Mutating an antibody Fv against a bacterial DUF5678 domain-containing protein

Target sequence: MAKQQDELIKVVPVRLSELWRKGLAVYERLREQLEREHWGKYVVIEPESGDYEVAPTRPEALLRMRQRHPDKVFISRRIGFLDKKRW

Starting Fv, with residues numbered sequentially along each chain: VH: QVQLVQSGAEVKKPGSSVKVSCKASGGTFSNLAISWVRQAPGQGLEWMGGINTKYRTTNYAQKFQGRVTITADESTSTAYMELSSLRSEDTAVYYCARGLYYGSSGIFAAPGPLQIWGQGTTVTVSS VL: QSALTQPASVSASPGQSITISCTGTSSDSEFEPFLSWYQQHPGKAPKLLIFDDIIRASGVSHRFSGSKSGNTASLTISGLQAEDEADYYCSSHFSSYTAVFGTGTKVTVL

Predicted structure:
């Protein structure tokens, strides 16, 4: 299964990776609090602003975020379940 | 009421290139994520690549890397997809489509939900 | 490498409900992707039905609903009508920096 490979990092993949990295940075800044207070819930993050929502279900957090950010890209993960499916 | 209107059908020989245009009207062309998707006869949809029209950053599917070039011209509100070294299996309908989402910095070249689609351009590659 | 697998075909009679599955392979990212669904009638461009797993696009009938659990997303069409006969595709973005379409499902209304 795998993976494609990274090819021309300096082109578009770098910019897409940059968005994912920004989202990870938001989560990392919040990690201690989120994992202490909201383990097992979902977070939906808008990476450019750093805005986020936490809810027991992903749809709940998503719909709140979409009301505030109708045309932005979001990322989402479960809080505390950092199983590496792999990178 | 945004529309994407594509150039007309093409018949090409193997080894040549084709360039399909996609003109946006009825809205802004600035800072859009435009994707190109193809569909061979009787087959499914296949994403080829995309571009952000403001920054002209591109992203291509690995299968097409080296053969596809996607460009945009803001002054004419037109995106282009050029596919080189054509083979018979490149016979397909080629669609352009506009993504629903974009970042405030405009860094996306794809992916995302494709909200607005062009009518499609049939490219036939035959001897 | 990533693939989104759908059943090749599904059929049912008018008024019935059907569900189309879309099963992804493992993700190589910490973040869970969002899924979209498209409808395509013969000779026409695809039409966005559902995005962000569950949100209906503007103008789409409430007979269409989406859900996602784990690596499987589902599109449900309730109250099946003749005009629902079409091909349906799921789509998502993976950490491979590309968009991917599912294998497609032909829906036949009997």
């Amino acid at each position: 299964m795998a993976k494609q490979q990274d090819e021309l990092i300096k082109v578009v993949p770098v910019r897409l990776s940059e968005l994912w990295r920004k989202g990870l940075a938001v989560y990392e800044r919040l990690r201690e609090q989120l994992e202490r207070e909201h383990w097992g819930k979902y977070v939906v993050i808008e990476p450019e602003s750093g805005d986020y929502e936490v809810a027991p279900t992903r749809p709940e957090a998503l719909l709140r975020m979409r009301q505030r950010h109708p045309d932005k890209v979001f990322i989402s993960r479960r809080i505390g379940f950092l199983d590496k499916k792999r990178w | 009421q945004v529309q994407l209107v594509q150039s007309g059908a093409e018949v090409k020989k193997p080894g040549s290139s084709v360039k399909v245009s996609c003109k946006a009207s009825g809205g802004t062309f600035s800072n859009l994520a435009i994707s190109w998707v193809r569909q061979a006869p009787g087959q499914g949809l296949e994403w080829m690549g995309g571009i952000n029209t403001k920054y002209r950053t591109t992203n291509y599917a690995q299968k097409f890397q080296g053969r596809v070039t996607i460009t945009a011209d803001e002054s004419t509100s037109t995106a282009y997809m050029e596919l080189s070294s054509l083979r018979s299996e490149d016979t397909a309908v080629y669609y352009c489509a506009r993504g629903l989402y974009y970042g405030s910095s405009g860094i996306f070249a794809a992916p995302g939900p494709l909200q607005i689609w062009g009518q499609g351009t049939t490219v036939t590659v035959s001897s | 490498q990533s693939a989104l697998t759908q059943p090749a075909s599904v059929s049912a009679s008018p008024g019935q409900s059907i569900t189309i599955s879309c099963t992804g392979t493992s993700s190589d990212s910490e973040f869970e992707p969002f899924l979209s669904w498209y409808q395509q009638h013969p000779g026409k461009a695809p039409k966005l039905l559902i995005f962000d797993d569950i949100i209906r696009a503007s103008g789409v009938s409430h007979r269409f609903s989406g859900s996602k659990s784990g690596n499987t997303a589902s599109l449900t069409i309730s109250g099946l009508q003749a005009e629902d006969e079409a091909d349906y595709y799921c789509s998502s973005h993976f950490s491979s920096y590309t968009a991917v379409f599912g294998t497609g499902t032909k829906v036949t209304v009997l």

All structures and binding outcomes described here were predicted by computer, and none was measured in an experiment.

1. The first mutant carried VH Gly103Asp, in CDR-H3, where the glycine only grazed target Glu48 and Lys72. It underperformed the starting design in silico, so the start remained the baseline. The Fv shifted, placing Asp103 against target Leu16. VH Leu100 and Tyr101 found contacts around target Val12 and Val14, but Tyr101 lost its hold on target Arg66 and Asp71. Glycine permits backbone shapes that other residues resist, and an aspartate could also have been repelled by Glu48; either effect may have displaced the loop.

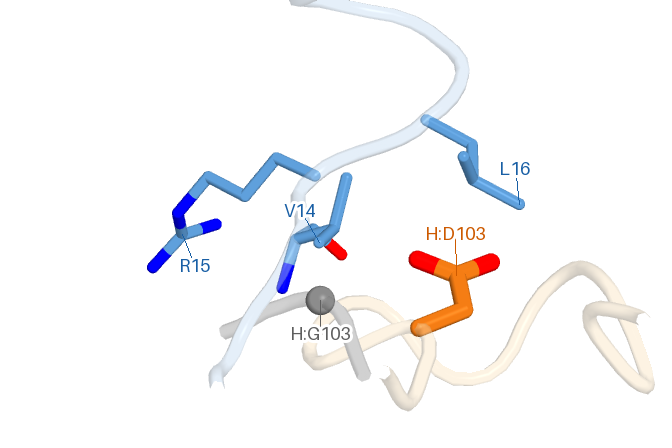
VH Gly103Asp with target Val14, Arg15 and Leu16, the old binder laid onto the new pose; in close-ups the old side chain is gray, the new one orange and the target's residues blue. In every panel, a dashed line is a polar contact in that particular model; the text counts only contacts that most of the models share.

2. VH Asn59Ser shortened a CDR-H2 residue that had brushed target Pro13 and Leu16. In silico, the mutant performed about as well as the baseline and was not kept. Ser59 made no lasting contact, and VL Tyr97 also lost touch with target Leu16. This edge of the interface apparently contributed little.

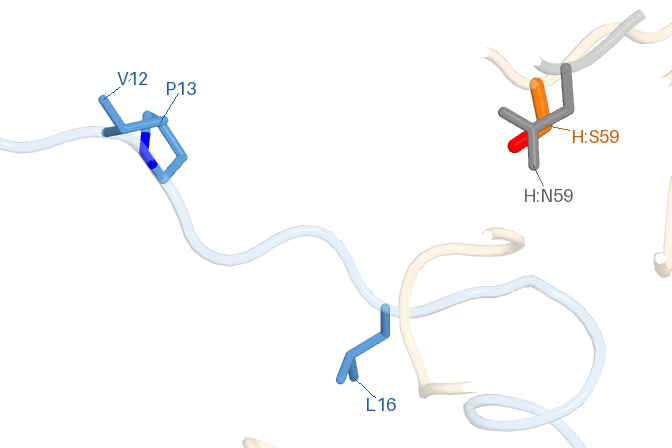
VH Asn59Ser with target Val12, Pro13 and Leu16.

3. VH Gly103Asn + VL Asp28Glu + VL Glu32Gly altered CDR-H3 and CDR-L1 together. Gly103 lay at the fringe of the interface, and Asp28 rested against target Trp87. Glu32 formed a salt bridge with target Arg58, and its backbone hydrogen-bonded to both Arg58 and the backbone of target Ser76. The mutant underperformed by a wide margin in silico, with no reliable placement on the target. Removing the Glu32 charge and loosening its backbone was a plausible cause, though the three mutations could not be separated.

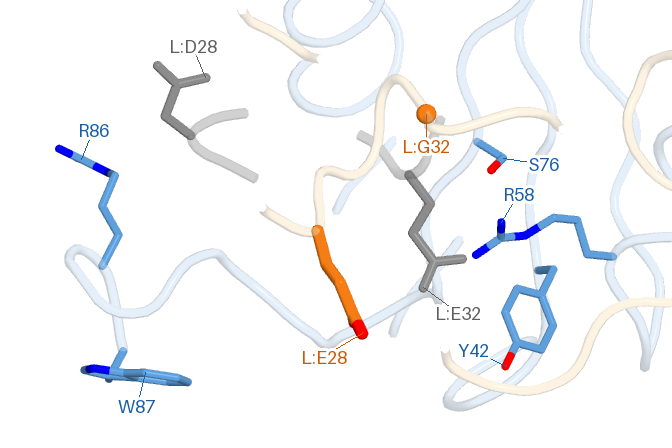
VL Glu32Gly and Asp28Glu with target Tyr42, Arg58, Ser76, Arg86 and Trp87.

4. The next mutant was VH Ile107Gln + VH Ala109Gly + VL Asp28Ser. In CDR-H3, Ile107 had leaned on target Leu19 and Ala109 had no regular partner, while VL Asp28 had touched target Trp87. The combination underperformed in silico and was dropped. Gln107 only skimmed target Asp71, and neither Gly109 nor Ser28 engaged the target. Backbone hydrogen bonds from VH Tyr102 to target Asp71 and from VH Ser104 to target Glu48 also disappeared. A less firmly held CDR-H3 may have been responsible, but no single mutation could be blamed.

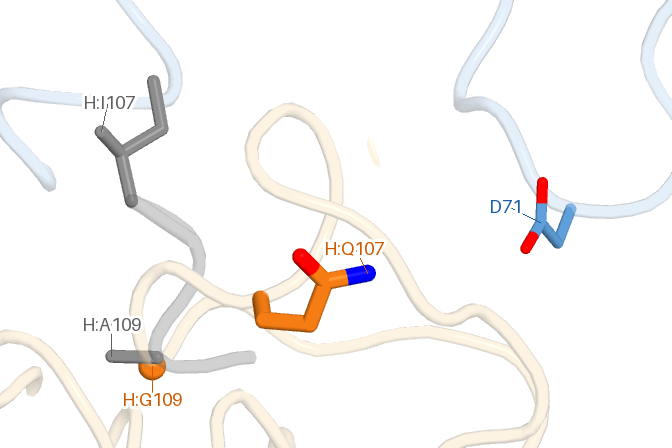
VH Ile107Gln and Ala109Gly with target Asp71, the old binder laid onto the new pose.

5. VH Thr57Tyr + VH Tyr102Lys + VH Ile107Arg replaced a CDR-H2 contact with target Arg15, a residue bonded backbone to backbone with target Asp71, and the contact with target Leu19, respectively. This mutant outperformed the baseline in silico, and all three mutations were carried forward. In a shifted pose, Lys102 kept the backbone bond and added a salt bridge to Asp71, Arg107 lay against target Glu18, and Tyr57 had no consistent contact. Positive charges in CDR-H3 probably suited these acidic neighbors, although the gain belonged to the set as a whole.

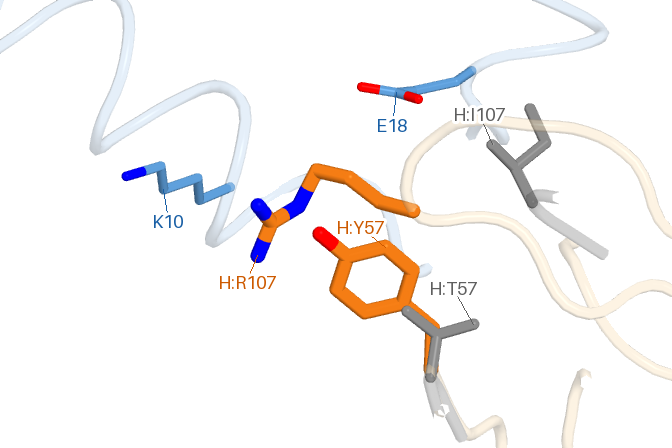
VH Ile107Arg and Thr57Tyr with target Lys10 and Glu18, the old binder laid onto the new pose.

6. VL Ser29Leu + VL Pro33Val + VL Ile55Ala followed. In CDR-L1, Ser29 touched target Trp20 and the Pro33 backbone hydrogen-bonded to target Arg58; in CDR-L2, Ile55 rested on target Leu63. The result was severe underperformance in silico, and the baseline stood. No dependable complex emerged. Proline restricts the backbone, so its loss may have unsettled the loop around Arg58, but crowding by leucine or the trimmed hydrophobic contact could also have mattered.

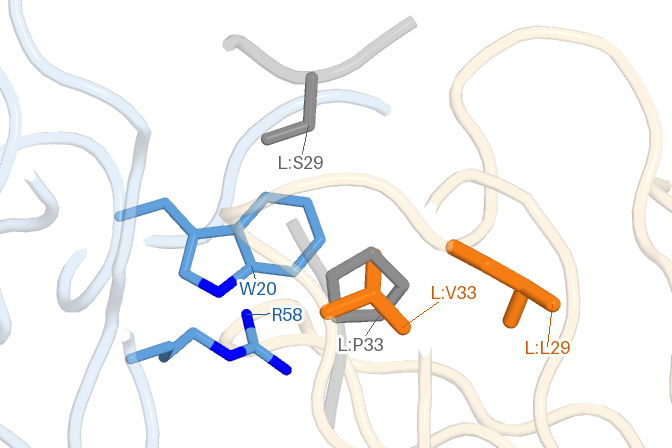
VL Ser29Leu and Pro33Val with target Trp20 and Arg58, the mutant laid onto the earlier design's pose.

7. VL Glu32Tyr exchanged the CDR-L1 glutamate that paired with target Arg58 and bonded through its backbone to target Ser76. It greatly underperformed the baseline in silico and was discarded. The Fv could not be placed with confidence. Like the glycine in mutant 3, tyrosine offered no negative charge to Arg58, and this time the mutation acted alone. The salt bridge was probably important, and the bulky ring may also have fitted poorly.

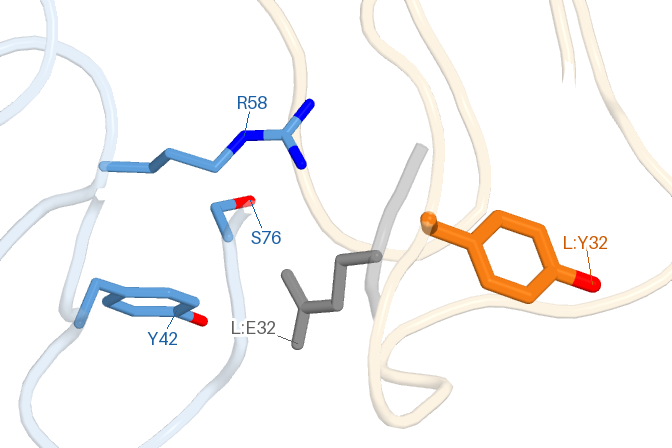
VL Glu32Tyr with target Tyr42, Arg58 and Ser76.

8. VL Glu30Tyr made the same substitution two residues earlier. Glu30 formed a salt bridge with target Arg77 and sat near the like charge of target Glu28. The mutant outperformed the baseline in silico and took its place. Tyr30 nestled against target Trp20, Leu24, Arg77 and Leu82, hydrogen-bonded to Glu28, and made a backbone hydrogen bond with Arg77. Elsewhere, VH Arg107 no longer lay as snugly against target Glu18. Covering a hydrophobic patch and turning a repulsion into a hydrogen bond apparently outweighed the lost salt bridge.

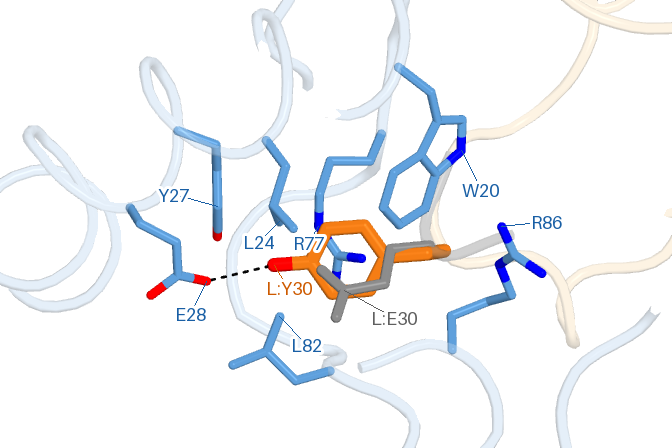
VL Glu30Tyr with target Trp20, Leu24, Tyr27, Glu28, Arg77, Leu82 and Arg86.

9. VL Thr98Met changed a CDR-L3 residue that had no regular contact with the target. Performance in silico was essentially unchanged, and threonine was retained. The longer methionine found no partner either, which suggested that the position lay outside the working interface.

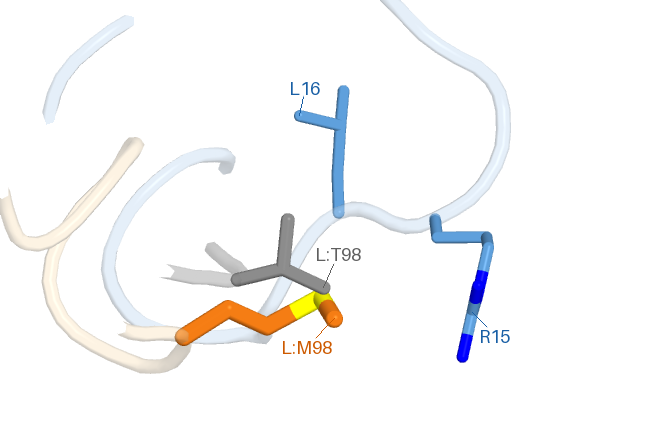
VL Thr98Met with target Arg15 and Leu16.

10. VL Ser95His enlarged another CDR-L3 residue that had no settled partner. The mutant drew level with the baseline in silico and was not adopted. His95 reached target Trp20, and VH Lys102 drew closer to target Asp71. However, VL Tyr30 lost its contact with Trp20, and VH Phe108 its contact with target Glu48. The gains and losses seem to have cancelled.

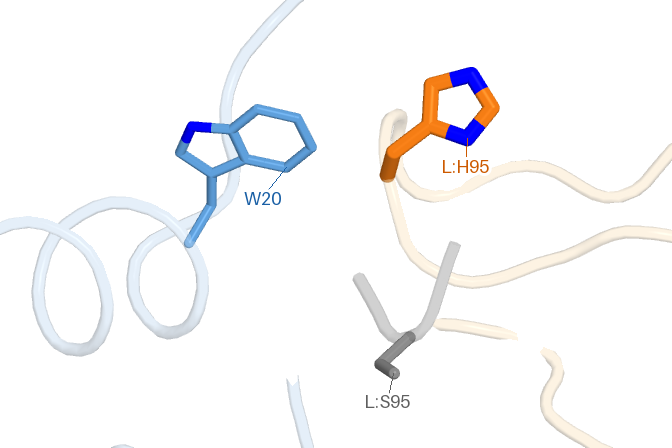
VL Ser95His with target Trp20, the old binder laid onto the new pose.

11. VH Ser105Gly + VL Phe34Met + VL Ser95Glu involved three loops. In CDR-H3, Ser105 hydrogen-bonded to target Glu48. In CDR-L1, Phe34 sat among target Arg58, Leu62, Phe74 and Ser76, while Ser95 in CDR-L3 was unengaged. This combination underperformed heavily in silico and was set aside. Its position on the target was too uncertain to assign contacts. Both a hydroxyl and a well-surrounded aromatic ring had been removed, and either loss, or the added charge, could have contributed.

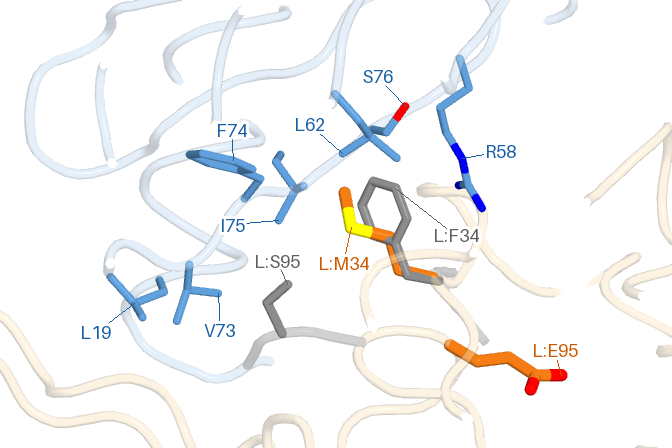
VL Phe34Met and Ser95Glu with target Leu19, Arg58, Leu62, Val73, Phe74, Ile75 and Ser76.

12. VH Lys102Tyr + VH Phe108Tyr + VL Tyr30Glu restored two starting residues and added a hydroxyl in CDR-H3. Lys102 had bonded to the backbone of target Asp71, Phe108 had touched target Leu19 and Glu48, and Tyr30 had covered the patch around target Trp20. In silico, the mutant underperformed markedly, leaving the baseline in place. The pose moved, and Tyr102 kept the backbone bond. Tyr108 added a hydrogen bond to Glu48 and a contact with target Val73, while VH Tyr57 reached target Val12 and Val14. Glu30 recovered its salt bridge to target Arg77 but left the hydrophobic patch. Given mutant 8, that reversal probably explained part of the decline, despite the new contacts elsewhere.

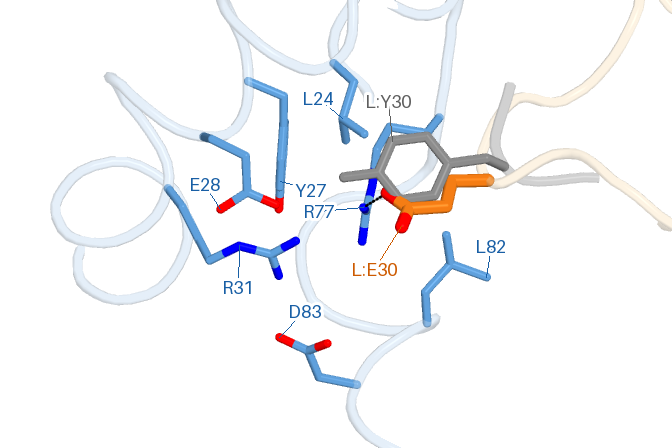
VL Tyr30Glu with target Leu24, Tyr27, Glu28, Arg31, Arg77, Leu82 and Asp83.

13. VH Lys102Arg swapped one basic residue for another at a CDR-H3 position whose only steady contact in the current baseline was the backbone bond to target Asp71. The two designs performed comparably in silico, so lysine stayed. Although the pose shifted, Arg102 made the same bond. Tyrosine had made it too, so this contact appeared to depend little on the side chain.

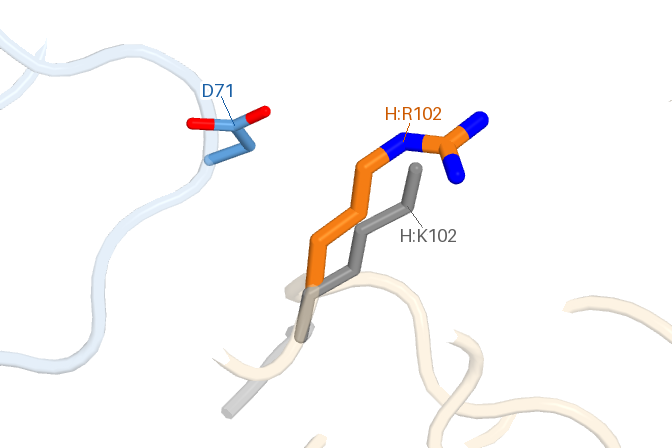
VH Lys102Arg with target Asp71.

14. VL Phe34Leu replaced the CDR-L1 ring that lay among target Arg58, Leu62, Phe74 and Ser76. The mutant underperformed sharply in silico and was not kept. No convincing bound arrangement was found. Together with the methionine in mutant 11, this suggested that hydrophobicity alone was insufficient. The site probably required the size and flat face of an aromatic ring.

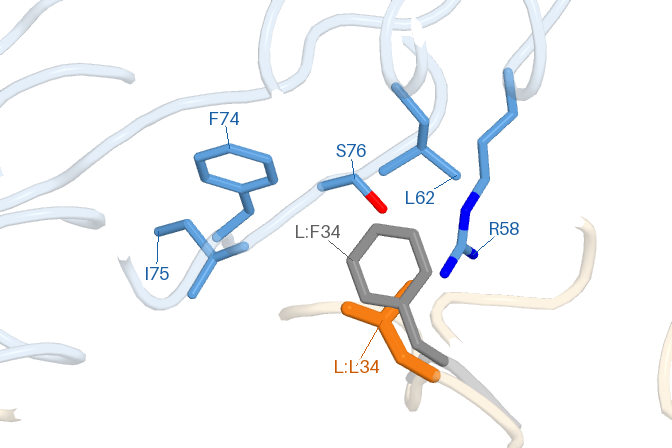
VL Phe34Leu with target Arg58, Leu62, Phe74, Ile75 and Ser76.

15. VH Tyr57Val shrank a CDR-H2 residue that had no persistent contact with the target. It neither outperformed nor underperformed in silico, and the baseline was retained. Val57 was equally unengaged, though in a shifted pose VH Lys102 formed a salt bridge with target Asp71 and VL Phe94 touched target Val73. Since the tyrosine was dispensable, the gain in mutant 5 more likely came from its CDR-H3 mutations.

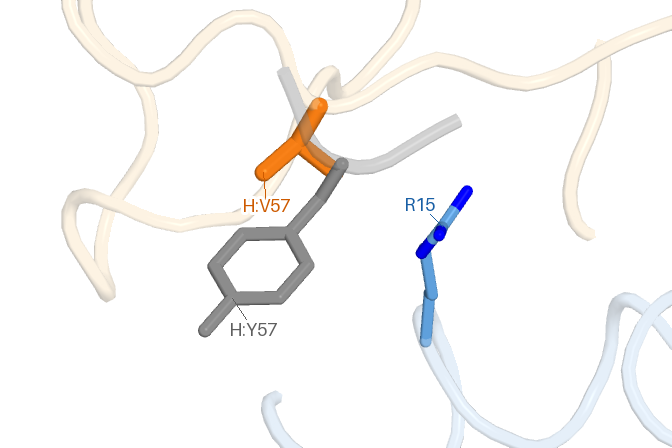
VH Tyr57Val with target Arg15.

16. VL Asp52Glu lengthened by one methylene a CDR-L2 residue that touched target Leu62 and formed a salt bridge with target Arg66. The mutant underperformed substantially in silico, and aspartate was kept. Glu52 preserved both interactions, so its own contacts did not explain the result. VH Tyr101, however, lost its hydrogen bond to Arg66 and its contacts with target Asp71 and Lys72. The longer side chain may have disturbed the arrangement by which VH and VL shared that arginine.

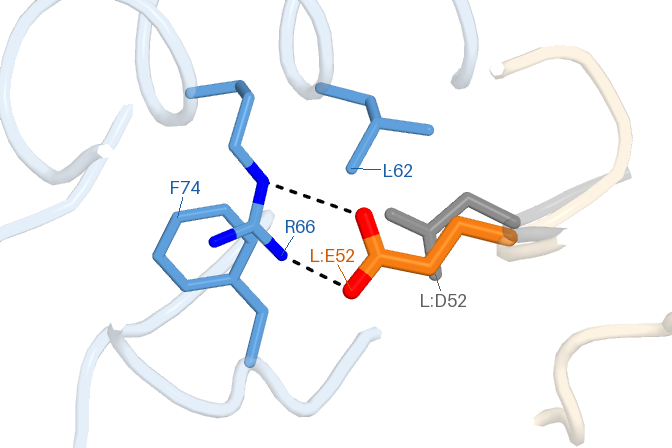
VL Asp52Glu with target Leu62, Arg66 and Phe74.

17. VL Glu32Tyr was tried again, now with VL Tyr30 present. Glu32 still paired with target Arg58 and bonded to the backbone of target Ser76. Once more the mutant greatly underperformed in silico and was discarded. It yielded no trustworthy pose, suggesting that the added packing at position 30 could not make up for losing this glutamate.

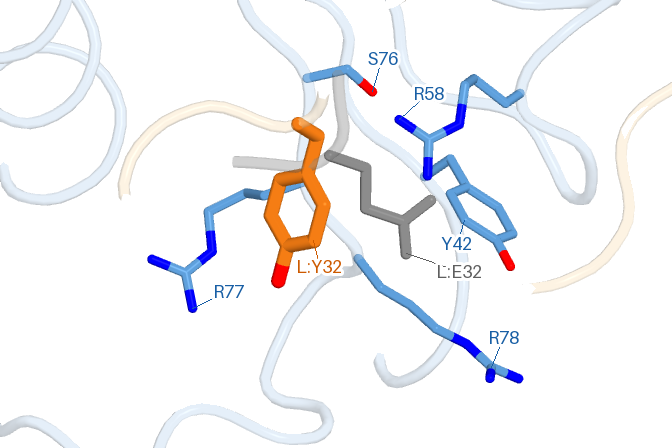
VL Glu32Tyr with target Tyr42, Arg58, Ser76, Arg77 and Arg78.

The best design overall was mutant 8, which differed from the start by VH Thr57Tyr + VH Tyr102Lys + VH Ile107Arg + VL Glu30Tyr. It far outperformed the starting design in silico, and its interface was predicted with moderate confidence.

Final Fv: VH: QVQLVQSGAEVKKPGSSVKVSCKASGGTFSNLAISWVRQAPGQGLEWMGGINTKYRYTNYAQKFQGRVTITADESTSTAYMELSSLRSEDTAVYYCARGLYKGSSGRFAAPGPLQIWGQGTTVTVSS VL: QSALTQPASVSASPGQSITISCTGTSSDSYFEPFLSWYQQHPGKAPKLLIFDDIIRASGVSHRFSGSKSGNTASLTISGLQAEDEADYYCSSHFSSYTAVFGTGTKVTVL

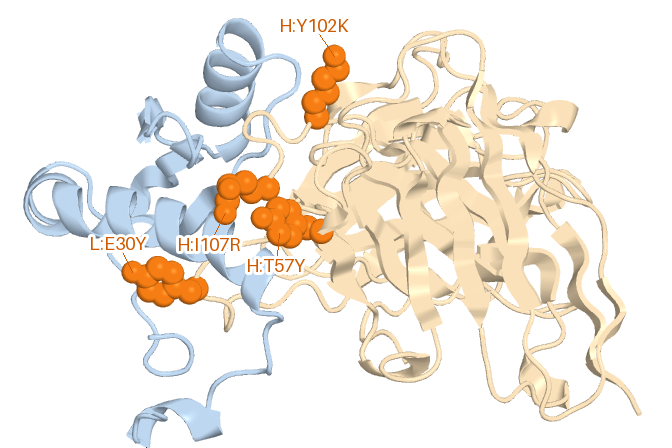
The whole final complex, with the target in pale blue, the binder in pale orange and the side chains that differ from the start as orange spheres.

The predictions favored an interface centered on CDR-L1. They called for tyrosine at VL 30, covering target Trp20 and Leu24 and hydrogen-bonding to target Glu28; glutamate at VL 32, paired with target Arg58; and phenylalanine at VL 34, against target Leu62 and Phe74. VL Phe31 shared the Trp20 patch, VL Asp53 also paired with Arg58, and VL Ile54 and Ile55 met the helix bearing target Leu63, though none of these was tested alone.

At target Arg66, the predictions preferred a short acid at VL 52 alongside VH Tyr101. In CDR-H3 they favored keeping Gly103 and, more tentatively, basic residues at VH 102 and 107, facing target Asp71 and Glu18; Arg107 formed a salt bridge with the latter in the final model. VH 57 and 59 and VL 95 and 98 tolerated single substitutions without predicted benefit. The changes to avoid were an acid at VL 30 or VH 103, loss of the acid at VL 32, an aliphatic residue at VL 34, and a longer acid at VL 52.